A tyrosine on a helix of the target, a fungal lipase-type domain-containing protein from Diaporthales, lies amid a cluster of hydrophobic side chains from the starting design, a 68-residue minibinder. Nothing here is measured: structures and outcomes alike are computed predictions.

Target sequence: MKIFPALLFLAPAFAALAPPPGNTPIHAIEPGHTVTEPPQVEARGVGVNSEEFSNFKLYAQYAGASYCNPVAGKPVYCRGDICPAGRGSNATILSTFHGIETDVRGFIVADSTAQEIVVSVRGSMSLVSWIGDVIWAHESSSICEGCWAHFGFLYAYHEIASSVNTSLASAIRLFPSYKITVTGHSLGGAVATLLGMHVRDAGHDADIYTYGSPRVGNEALARHITNQPGSNYRVTHLADAVARLPPMQLGFRHTSPEYWLGDGHPRTVDYDAADVVVCKGYYNADCNSGAPWWLVDLTSHFYYLVAISHCGEDTARLSLDAVAGAADGPVNGTTATNSTTEGLDPAVADNVAMQAKLDQAYASALAAAEGEVAVVF

Starting binder: MFFKYVKDLAEEIMDNDYTKKEIRKLYDKSVEDFKKDFFKEYDKDDPLNKEFLEFLLNFMKKIFKDVL

Backbone model:
């Protein structure tokens, strides 16, 4: 005889992945923000300085290198423009780390040209289905009062925390004058944000550079990270859908400021410092999050000053492209260059648009049901 | 490994007609078995691994709160 109450316990978790009916405006607006308070957006052409922009490009390349199967004891290797130019043996990988359950990965490198220790975090696609938009859990932590983060990003952070702490301590002893930078793209950017926060809490001066990072936690967490010593460079691109998840209606907020690459087309990488739009605040509808749900795209997610996630494409495919570099046939433009980052199948593009639409409807219904913790498995 | 423990416990509870006391015993057993497997992979003397275990166990408690 089956226990009906136990079935109901787990069924609601799976039902929470379905679009809920109805709308209720419980907290569409953060405390301290009003509908009539416009987000701060600097005028177009008010950019970043040349040093900041050069660093945006450098750490986009380090974030991209995490996709390139890094090997401890070897230089950072990558293909084309996704590697820090001219580093070679001056960027030696000190260690790698791997979270087994989440498949989060990354490396720690000593860059003797920049005189920096760089921690680069790679996200994983295996997390997407179970850390989706419905689970948010936090611990009341000694780090900050009232702070919480997405359960999946905390899980990934916790899996790598001991390994990274040990390896980073060793790197600091070897290179005590080097600066520390933590970087990541996509889900790796979210984990890099949490990791950078903990590195700062341990007493190290660390900068955080992220590219297409989703929202990590609540406003209290975002305020804490923003106000820690060290700089926060959260880069976004056009209508990148990933940077809008989880939705703000679930209480998620971004760190401030946002550095938005808001011009060109989804594959544009050729930006200047003056092209960067700076949006301030933990909610700002004038940068990436200003796009309607039907204009969000995934292509922009894979182009952050470089083709940031293209590393690890089939070596044979790249060799064919090189041979066919003057190509007269379909290889030249249509087929073997497709990666997880390009050439979206129309069905995939429709899925992304549907998820963004469902996410907006879901966020509205969850805001109506606030005060309940939705746990999904 | 963590989600396997959660799934296996949830299915055992759902597929059978246990009392609350019996469910508590199953839960406590699952937690103890999970801790043993966890410490095969993670050094038990590292405070960061203790933090990780606490995080996982708090989440498991939230999942099973209403049947315990």
């Amino acid at each position: 005889m089956k226990i009906f109450p136990a079935l109901l316990f787990l069924a609601p978790a799976f039902a929470a992945l379905a679009p809920p009916p109805g709308n209720t405006p419980i907290h569409a607006i953060e405390p301290g923000h009003t509908v009539t308070e416009p987000p701060q957006v600097e005028a177009r052409g008010v950019g970043v300085n040349s040093e900041e922009f050069s660093n945006f490009k450098l750490y986009a390349q380090y974030a991209g290198a995490s996709y390139c199967n890094p090997v401890a004891g070897k230089p950072v290797y990558c293909r084309g423009d996704i590697c820090p130019a001219g580093r070679g043996s001056n960027a030696t990988i000190l260690s790698t780390f791997h979270g087994i359950e989440t498949d989060v990965r990354g490396f720690i490198v000593a860059d003797s040209t920049a005189q920096e220790i760089v921690v680069s975090v790679r996200g994983s696609m295996s997390l997407v289905s179970w850390i989706g938009d419905v689970i948010w859990a936090h611990e009341s932590s000694s780090i900050c009062e009232g702070c919480w983060a997405h359960f999946g990003f905390l899980y990934a952070y916790h899996e790598i925390a001991s390994s990274v702490n040990t390896s980073l301590a060793s790197a600091i002893r070897l290179f005590p004058s080097y600066k520390i930078t933590v970087t990541g793209h996509s889900l790796g950017g979210a984990v890099a944000t949490l990791l950078g926060m903990h590195v700062r809490d341990a007493g190290h001066d660390a900068d955080i550079y992220t590219y297409g990072s989703p929202r990590v936690g609540n406003e209290a967490l975002a305020r804490h990270i923003t106000n820690q010593p060290g700089s926060n460079y959260r880069v976004t691109h056009l209508a990148d859908a990933v940077a809008r998840l989880p939705p703000m209606q679930l209480g998620f907020r971004h760190t401030s400021p946002e550095y938005w690459l808001g011009d060109g087309h989804p594959r544009t990488v050729d930006y200047d410092a003056a092209d960067v739009v700076v949006c301030k605040g933990y909610y700002n509808a004038d940068c990436n999050s200003g796009a309607p749900w039907w204009l969000v795209d995934l292509t922009s997610h894979f182009y952050y000053l470089v083709a940031i996630s293209h590393c690890g494409e089939d070596t044979a495919r790249l060799s064919l492209d090189a041979v066919a570099g003057a190509a007269d046939g379909p290889v030249n433009g249509t087929t073997a260059t497709n990666s997880t980052t390009e050439g979206l199948d129309p069905a995939v593009a429709d899925n992304v648009a549907m998820q963004a639409k469902l996410d907006q409807a879901y966020a509205s219904a969850l805001a109506a049901a606030e005060g309940e913790v939705a746990v999904v498995f | 490994m963590f989600f396997k423990y959660v799934k296996d416990l949830a299915e055992e509870i759902m597929d059978n007609d246990y009392t609350k006391k019996e469910i508590r015993k199953l839960y406590d057993k699952s937690v103890e078995d999970f801790k043993k497997d966890f410490f095969k992979e993670y050094d038990k003397d590292d405070p960061l691994n203790k933090e990780f275990l606490e995080f996982l166990l708090n989440f498991m408690k939230k999942i099973f709160k209403d049947v315990l």

That tyrosine, Tyr155, meets Phe2 and Phe3 from the binder's first helix and Phe52, Phe55 and Leu56 from its third. The surrounding target surface runs from Trp130 and Phe151 through His158 to Ser162 and Asn165. Each variant is built on the current lead, initially the starting design, and compared with it.

The first variant is A10R/I13P/F55L. In the first helix, Ala10 touches target Leu10 and Ile13 has no steady partner, while Phe55 rests against target Glu139, Phe151, Leu154, Tyr155 and His158. The variant ranks far worse. No reliable binding geometry emerges; a proline disturbing the helix, a crowded arginine or the loss of the aromatic ring could each be responsible.

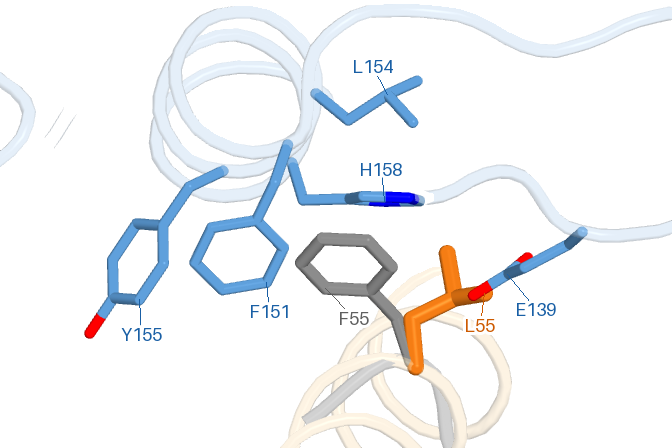
F55L is laid onto the earlier pose beside target Glu139, Phe151, Leu154, Tyr155 and His158, with the old side chain gray, the new one orange and target residues blue. Throughout, dashed lines are the polar contacts of just the one model drawn; some don't hold up in repeat predictions, and the text doesn't count them.

I13V/L48P changes Ile13 again, along with Leu48, which lies early in the third helix against target Ala161, Ser162 and Asn165. Predicted binding is reduced. The binder cannot be placed with confidence, perhaps because proline covers this patch poorly, although the valine may contribute.

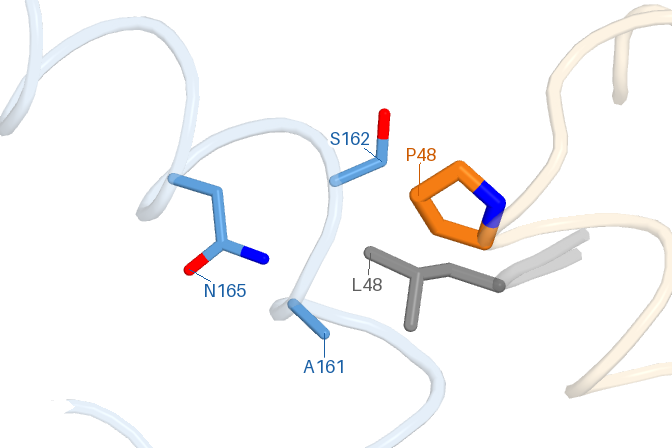
L48P is shown with target Ala161, Ser162 and Asn165.

F2M/L48Y replaces Phe2, a neighbor of target Tyr155, and the same Leu48. This pair comes out ahead in the prediction and becomes the current lead. Tyr48 keeps the leucine's partners, Met2 only grazes target Phe151, and the binder shifts so that its Glu51 meets target His158. A ring with a hydroxyl plausibly suits the small and polar residues facing position 48, but neither substitution is tested alone.

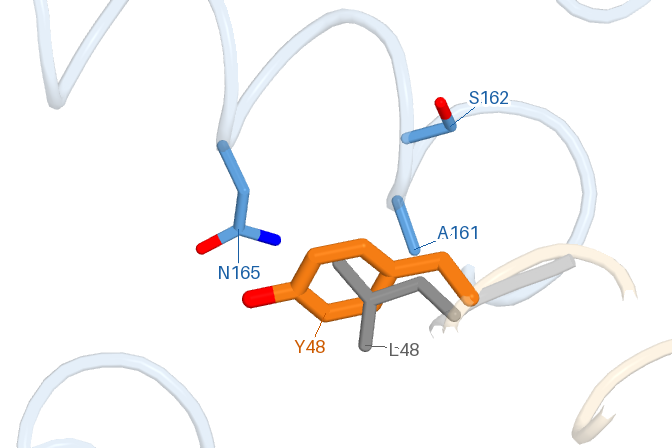
L48Y appears beside target Ala161, Ser162 and Asn165.

N49S/F55Q/F59Y falls entirely in the third helix, where Asn49 brushes target Ser162, Phe55 occupies the aromatic patch and Phe59 leans on target Phe151. The combination is predicted to be very harmful. It gives no dependable model of the complex. Polar glutamine is probably a poor replacement for a ring among hydrophobic neighbors, though the other substitutions may share the blame.

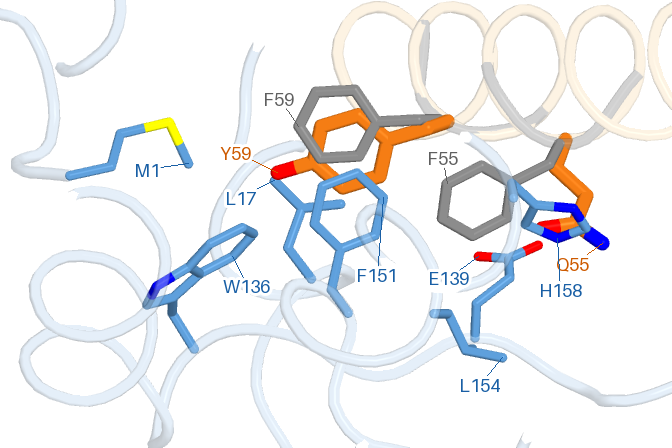
F55Q and F59Y are overlaid on the earlier pose, near target Trp136, Glu139, Phe151, Leu154 and His158.

In A10H/D46Y/F59W, the outgoing Ala10 lightly touches target Ala6, Leu7 and Leu10, the loop residue Asp46 hydrogen-bonds to target Ser162, and Phe59 contacts target Phe151. Predicted binding is greatly reduced. New contacts cannot be assigned. Every replacement is larger, so crowding is a reasonable suspicion, as is loss of the aspartate's hydrogen bond.

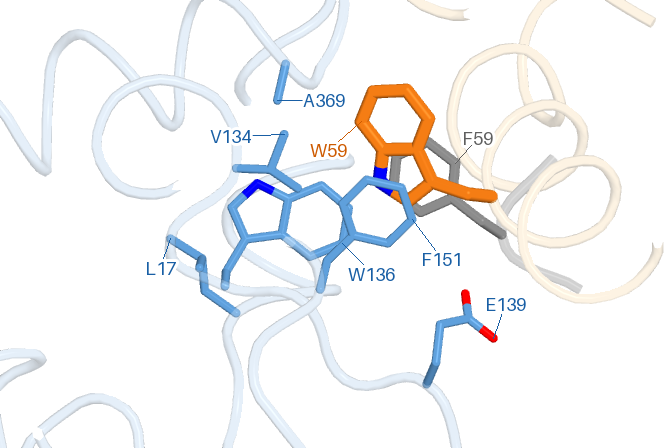
F59W is shown among target residues including Val134, Trp136, Glu139 and Phe151.

Y48L/F59K/K62N alters Tyr48, on the target's Ala161 patch, Phe59, beside target Phe151, and Lys62, which forms a salt bridge from the third helix to target Glu139. The variant falls far behind in the prediction. Its placement is uncertain, but a likely cost is putting a lysine, whose charge prefers water, into a hydrophobic contact.

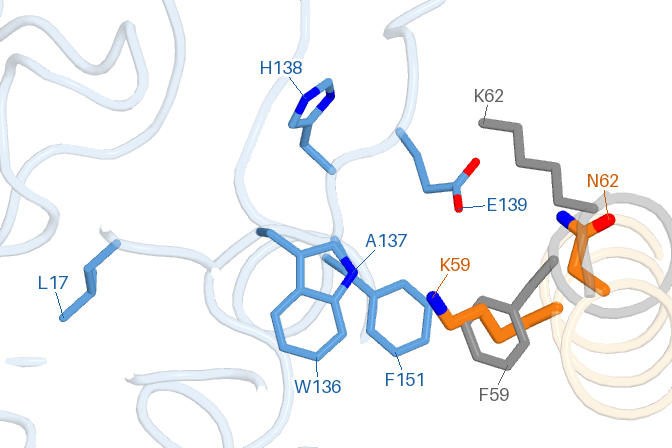
F59K and K62N appear with target Trp136, Ala137, His138, Glu139 and Phe151.

P47E/Y48L/F59K repeats two of those substitutions, keeps Lys62, and replaces Pro47, which has no lasting target contact at the start of the third helix. It ranks far worse, again without a trustworthy pose. Retaining Lys62 is thus no rescue. Suspicion falls on the shared Y48L and F59K, whose effects cannot be separated.

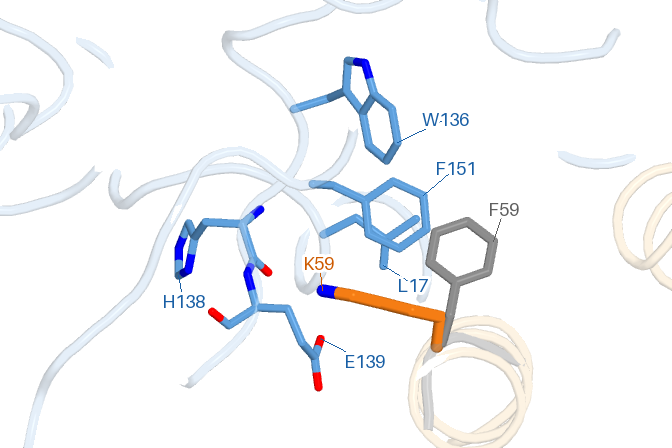
F59K is superimposed on the earlier pose, with target Trp136, His138, Glu139 and Phe151.

K7N/M14E/I63W concerns residues facing the target's N-terminal segment. From the first helix, Lys7 contacts target Phe4 and Met14 contacts target Ala6 and Phe9; from the third, Ile63 skims target Leu10 and Ala13. Predicted binding is improved, and the variant becomes the current lead.

In a shifted pose, Glu14 lies along target Lys2, Ile3 and Phe4 and hydrogen-bonds to the backbone of the latter two. Asn7 bonds to the backbone of target Leu7, and Trp63 covers target Phe4, Pro5 and Leu7. Binder Phe3 also gains target Leu7, while binder Ala10 and Phe64 reach target Phe4. Together the substitutions appear to give this loop polar partners for its exposed backbone and a hydrophobic bed for its side chains.

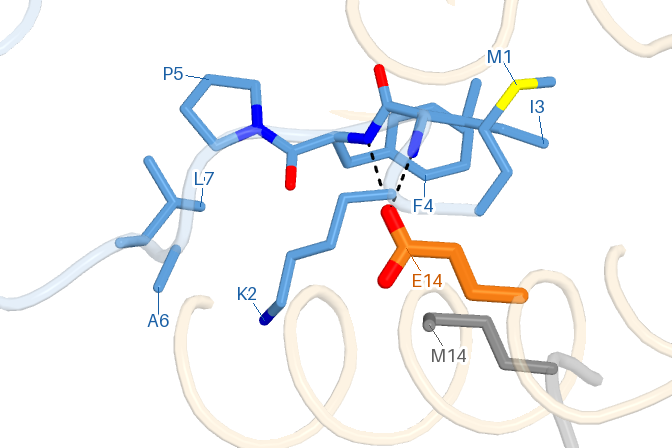
M14E is shown against the target segment from Met1 to Leu7.

Next comes M2W/F59A/K62N. Met2 makes glancing contact with target Phe151 and Tyr155, Phe59 sits against target Leu7 and Phe151, and Lys62 pairs with target Glu139. The variant ranks better and is carried forward as the current lead. Trp2 settles onto both target rings, Ala59 still reaches target Phe151, and Asn62 and the unchanged Asn58 hydrogen-bond to target Glu139.

Added aromatic contact at position 2 may offset the smaller side chain at 59. Since tyrosine, tryptophan and lysine at 59 all occur in losing variants, that position may tolerate shrinkage more readily than extra bulk or charge. K62N appears in both a losing and a winning variant, so its own effect remains open.

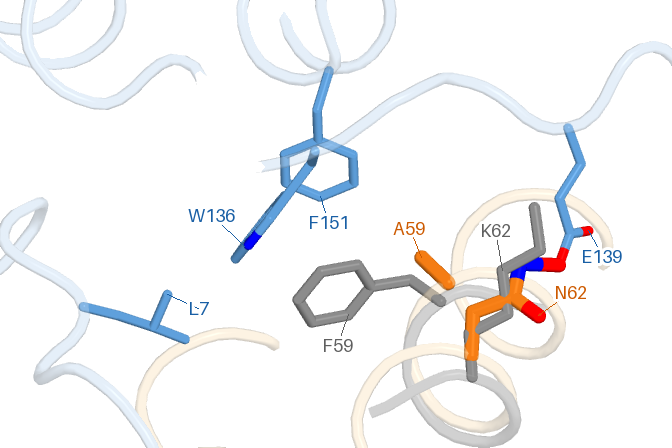
F59A and K62N are drawn with target Leu7, Trp136, Glu139 and Phe151.

E51L/V67S replaces Glu51 in the third helix, now only just in reach of target His158, and Val67, which touches target Phe4 from the binder's terminal loop. The pair is predicted to be strongly harmful. No convincing complex results. Serine may weaken the hydrophobic cover of target Phe4, but these modest contacts do not readily explain so large an effect.

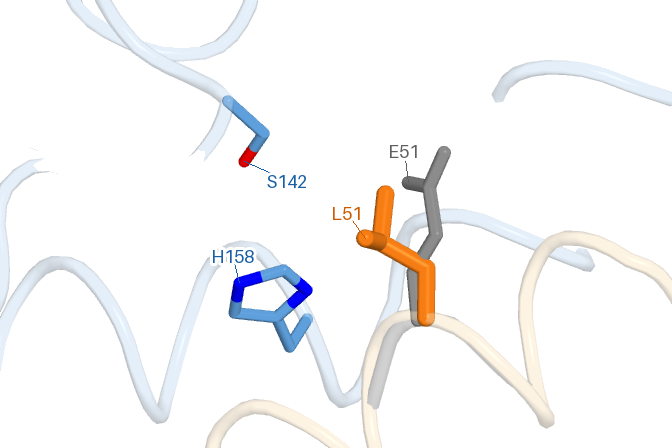
E51L is placed on the earlier pose next to target Ser142 and His158.

E14L/Y48N exchanges Glu14, which has its backbone hydrogen bonds and a salt bridge to target Lys2, and Tyr48, which covers target Ala161, Ser162 and Asn165. It comes out behind in the prediction. Asn48 stays on that patch and hydrogen-bonds to target Asn165, but the binder moves and Leu14 merely brushes target Leu17. Binder Trp63 gains target Phe14, while Ala10 and Phe64 lose target Phe4. Leucine's side chain cannot hydrogen-bond, which probably loosens the hold on the target's N-terminus.

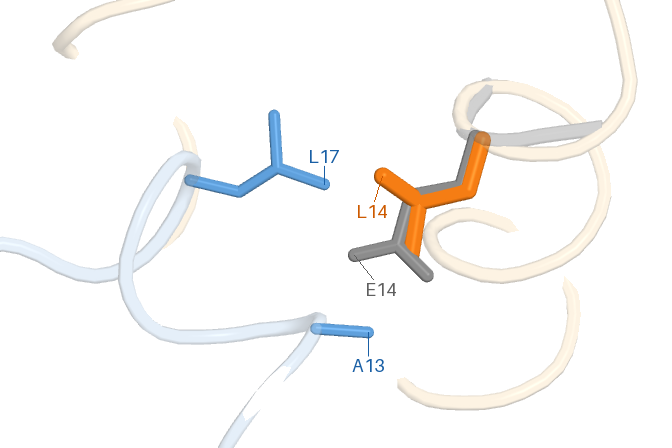
E14L is shown with the old binder laid onto the new pose, near target Ala13 and Leu17.

F52M/F55M/L56N changes three third-helix neighbors of target Tyr155. Phe52 also touches target His158 and Glu159, and Phe55 touches target Phe151, Leu154 and His158. Predicted binding is sharply reduced, leaving the pose unresolved. Flexible methionines and a polar asparagine presumably cannot reproduce the broad hydrophobic face they replace.

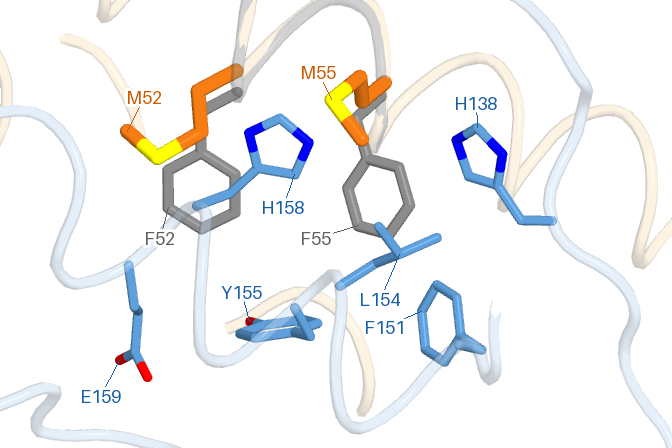
F55M and F52M are overlaid on the earlier pose beside target Phe151, Leu154, Tyr155, His158 and Glu159.

F3L/E51H replaces Phe3, nestled among target Leu7, Phe9, Trp130, Phe151 and Tyr155, and Glu51, at the edge of target His158. The variant ranks far worse. Neither new residue holds a steady contact, and although binder Phe55 gains target Ala137, Asn58 and Asn62 lose their bonds to target Glu139. Leucine may be too small to span the aromatic cluster. However, both variants that replace Glu51 fare badly, so that residue may matter more than its contacts suggest.

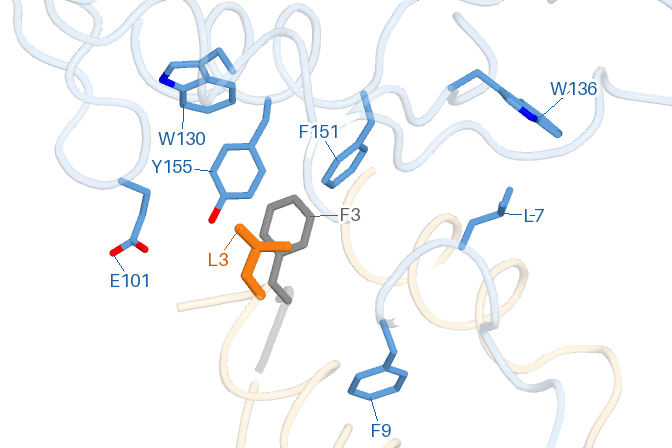
F3L appears with target residues including Leu7, Phe9, Trp130, Phe151 and Tyr155.

The best design overall is the one produced by M2W/F59A/K62N, which differs from the start by F2W/K7N/M14E/L48Y/F59A/K62N/I63W. It ranks far better than the starting binder, and its interface is predicted with confidence.

Final binder: MWFKYVNDLAEEIEDNDYTKKEIRKLYDKSVEDFKKDFFKEYDKDDPYNKEFLEFLLNAMKNWFKDVL

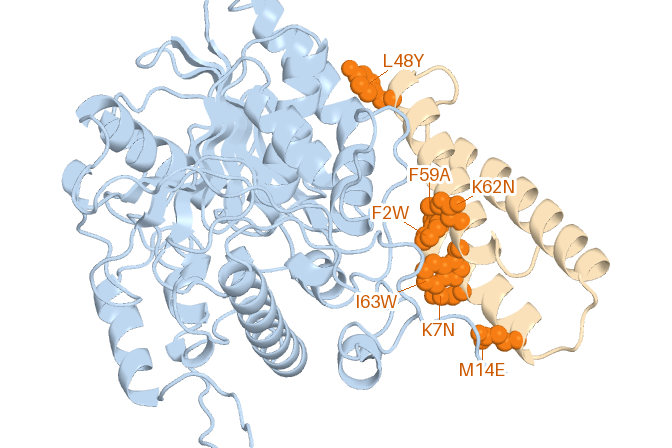
The final complex is shown with the target pale blue, the binder pale orange and side chains that differ from the start as orange spheres.

The predictions favor an aromatic face over target Phe151, Tyr155 and His158, supplied by binder Trp2, Phe3, Phe52 and Phe55 with Leu56 alongside. At one edge, they favor binder Tyr48 over target Ala161, Ser162 and Asn165, with Asp46 bonding to the serine. The target's N-terminal loop is best served by a carboxylate at binder position 14 for its backbone and lysine, and by hydrophobic Trp63, Phe64 and Val67 around its Phe4. A small Ala59 is accommodated, and asparagines at 58 and 62 can partner target Glu139. Because substitutions always come in groups, the cautions are inferences: avoid removing the rings at binder positions 3, 52 and 55, adding bulk or charge at 10 and 59, replacing Glu14 or Glu51, and introducing proline into the helices.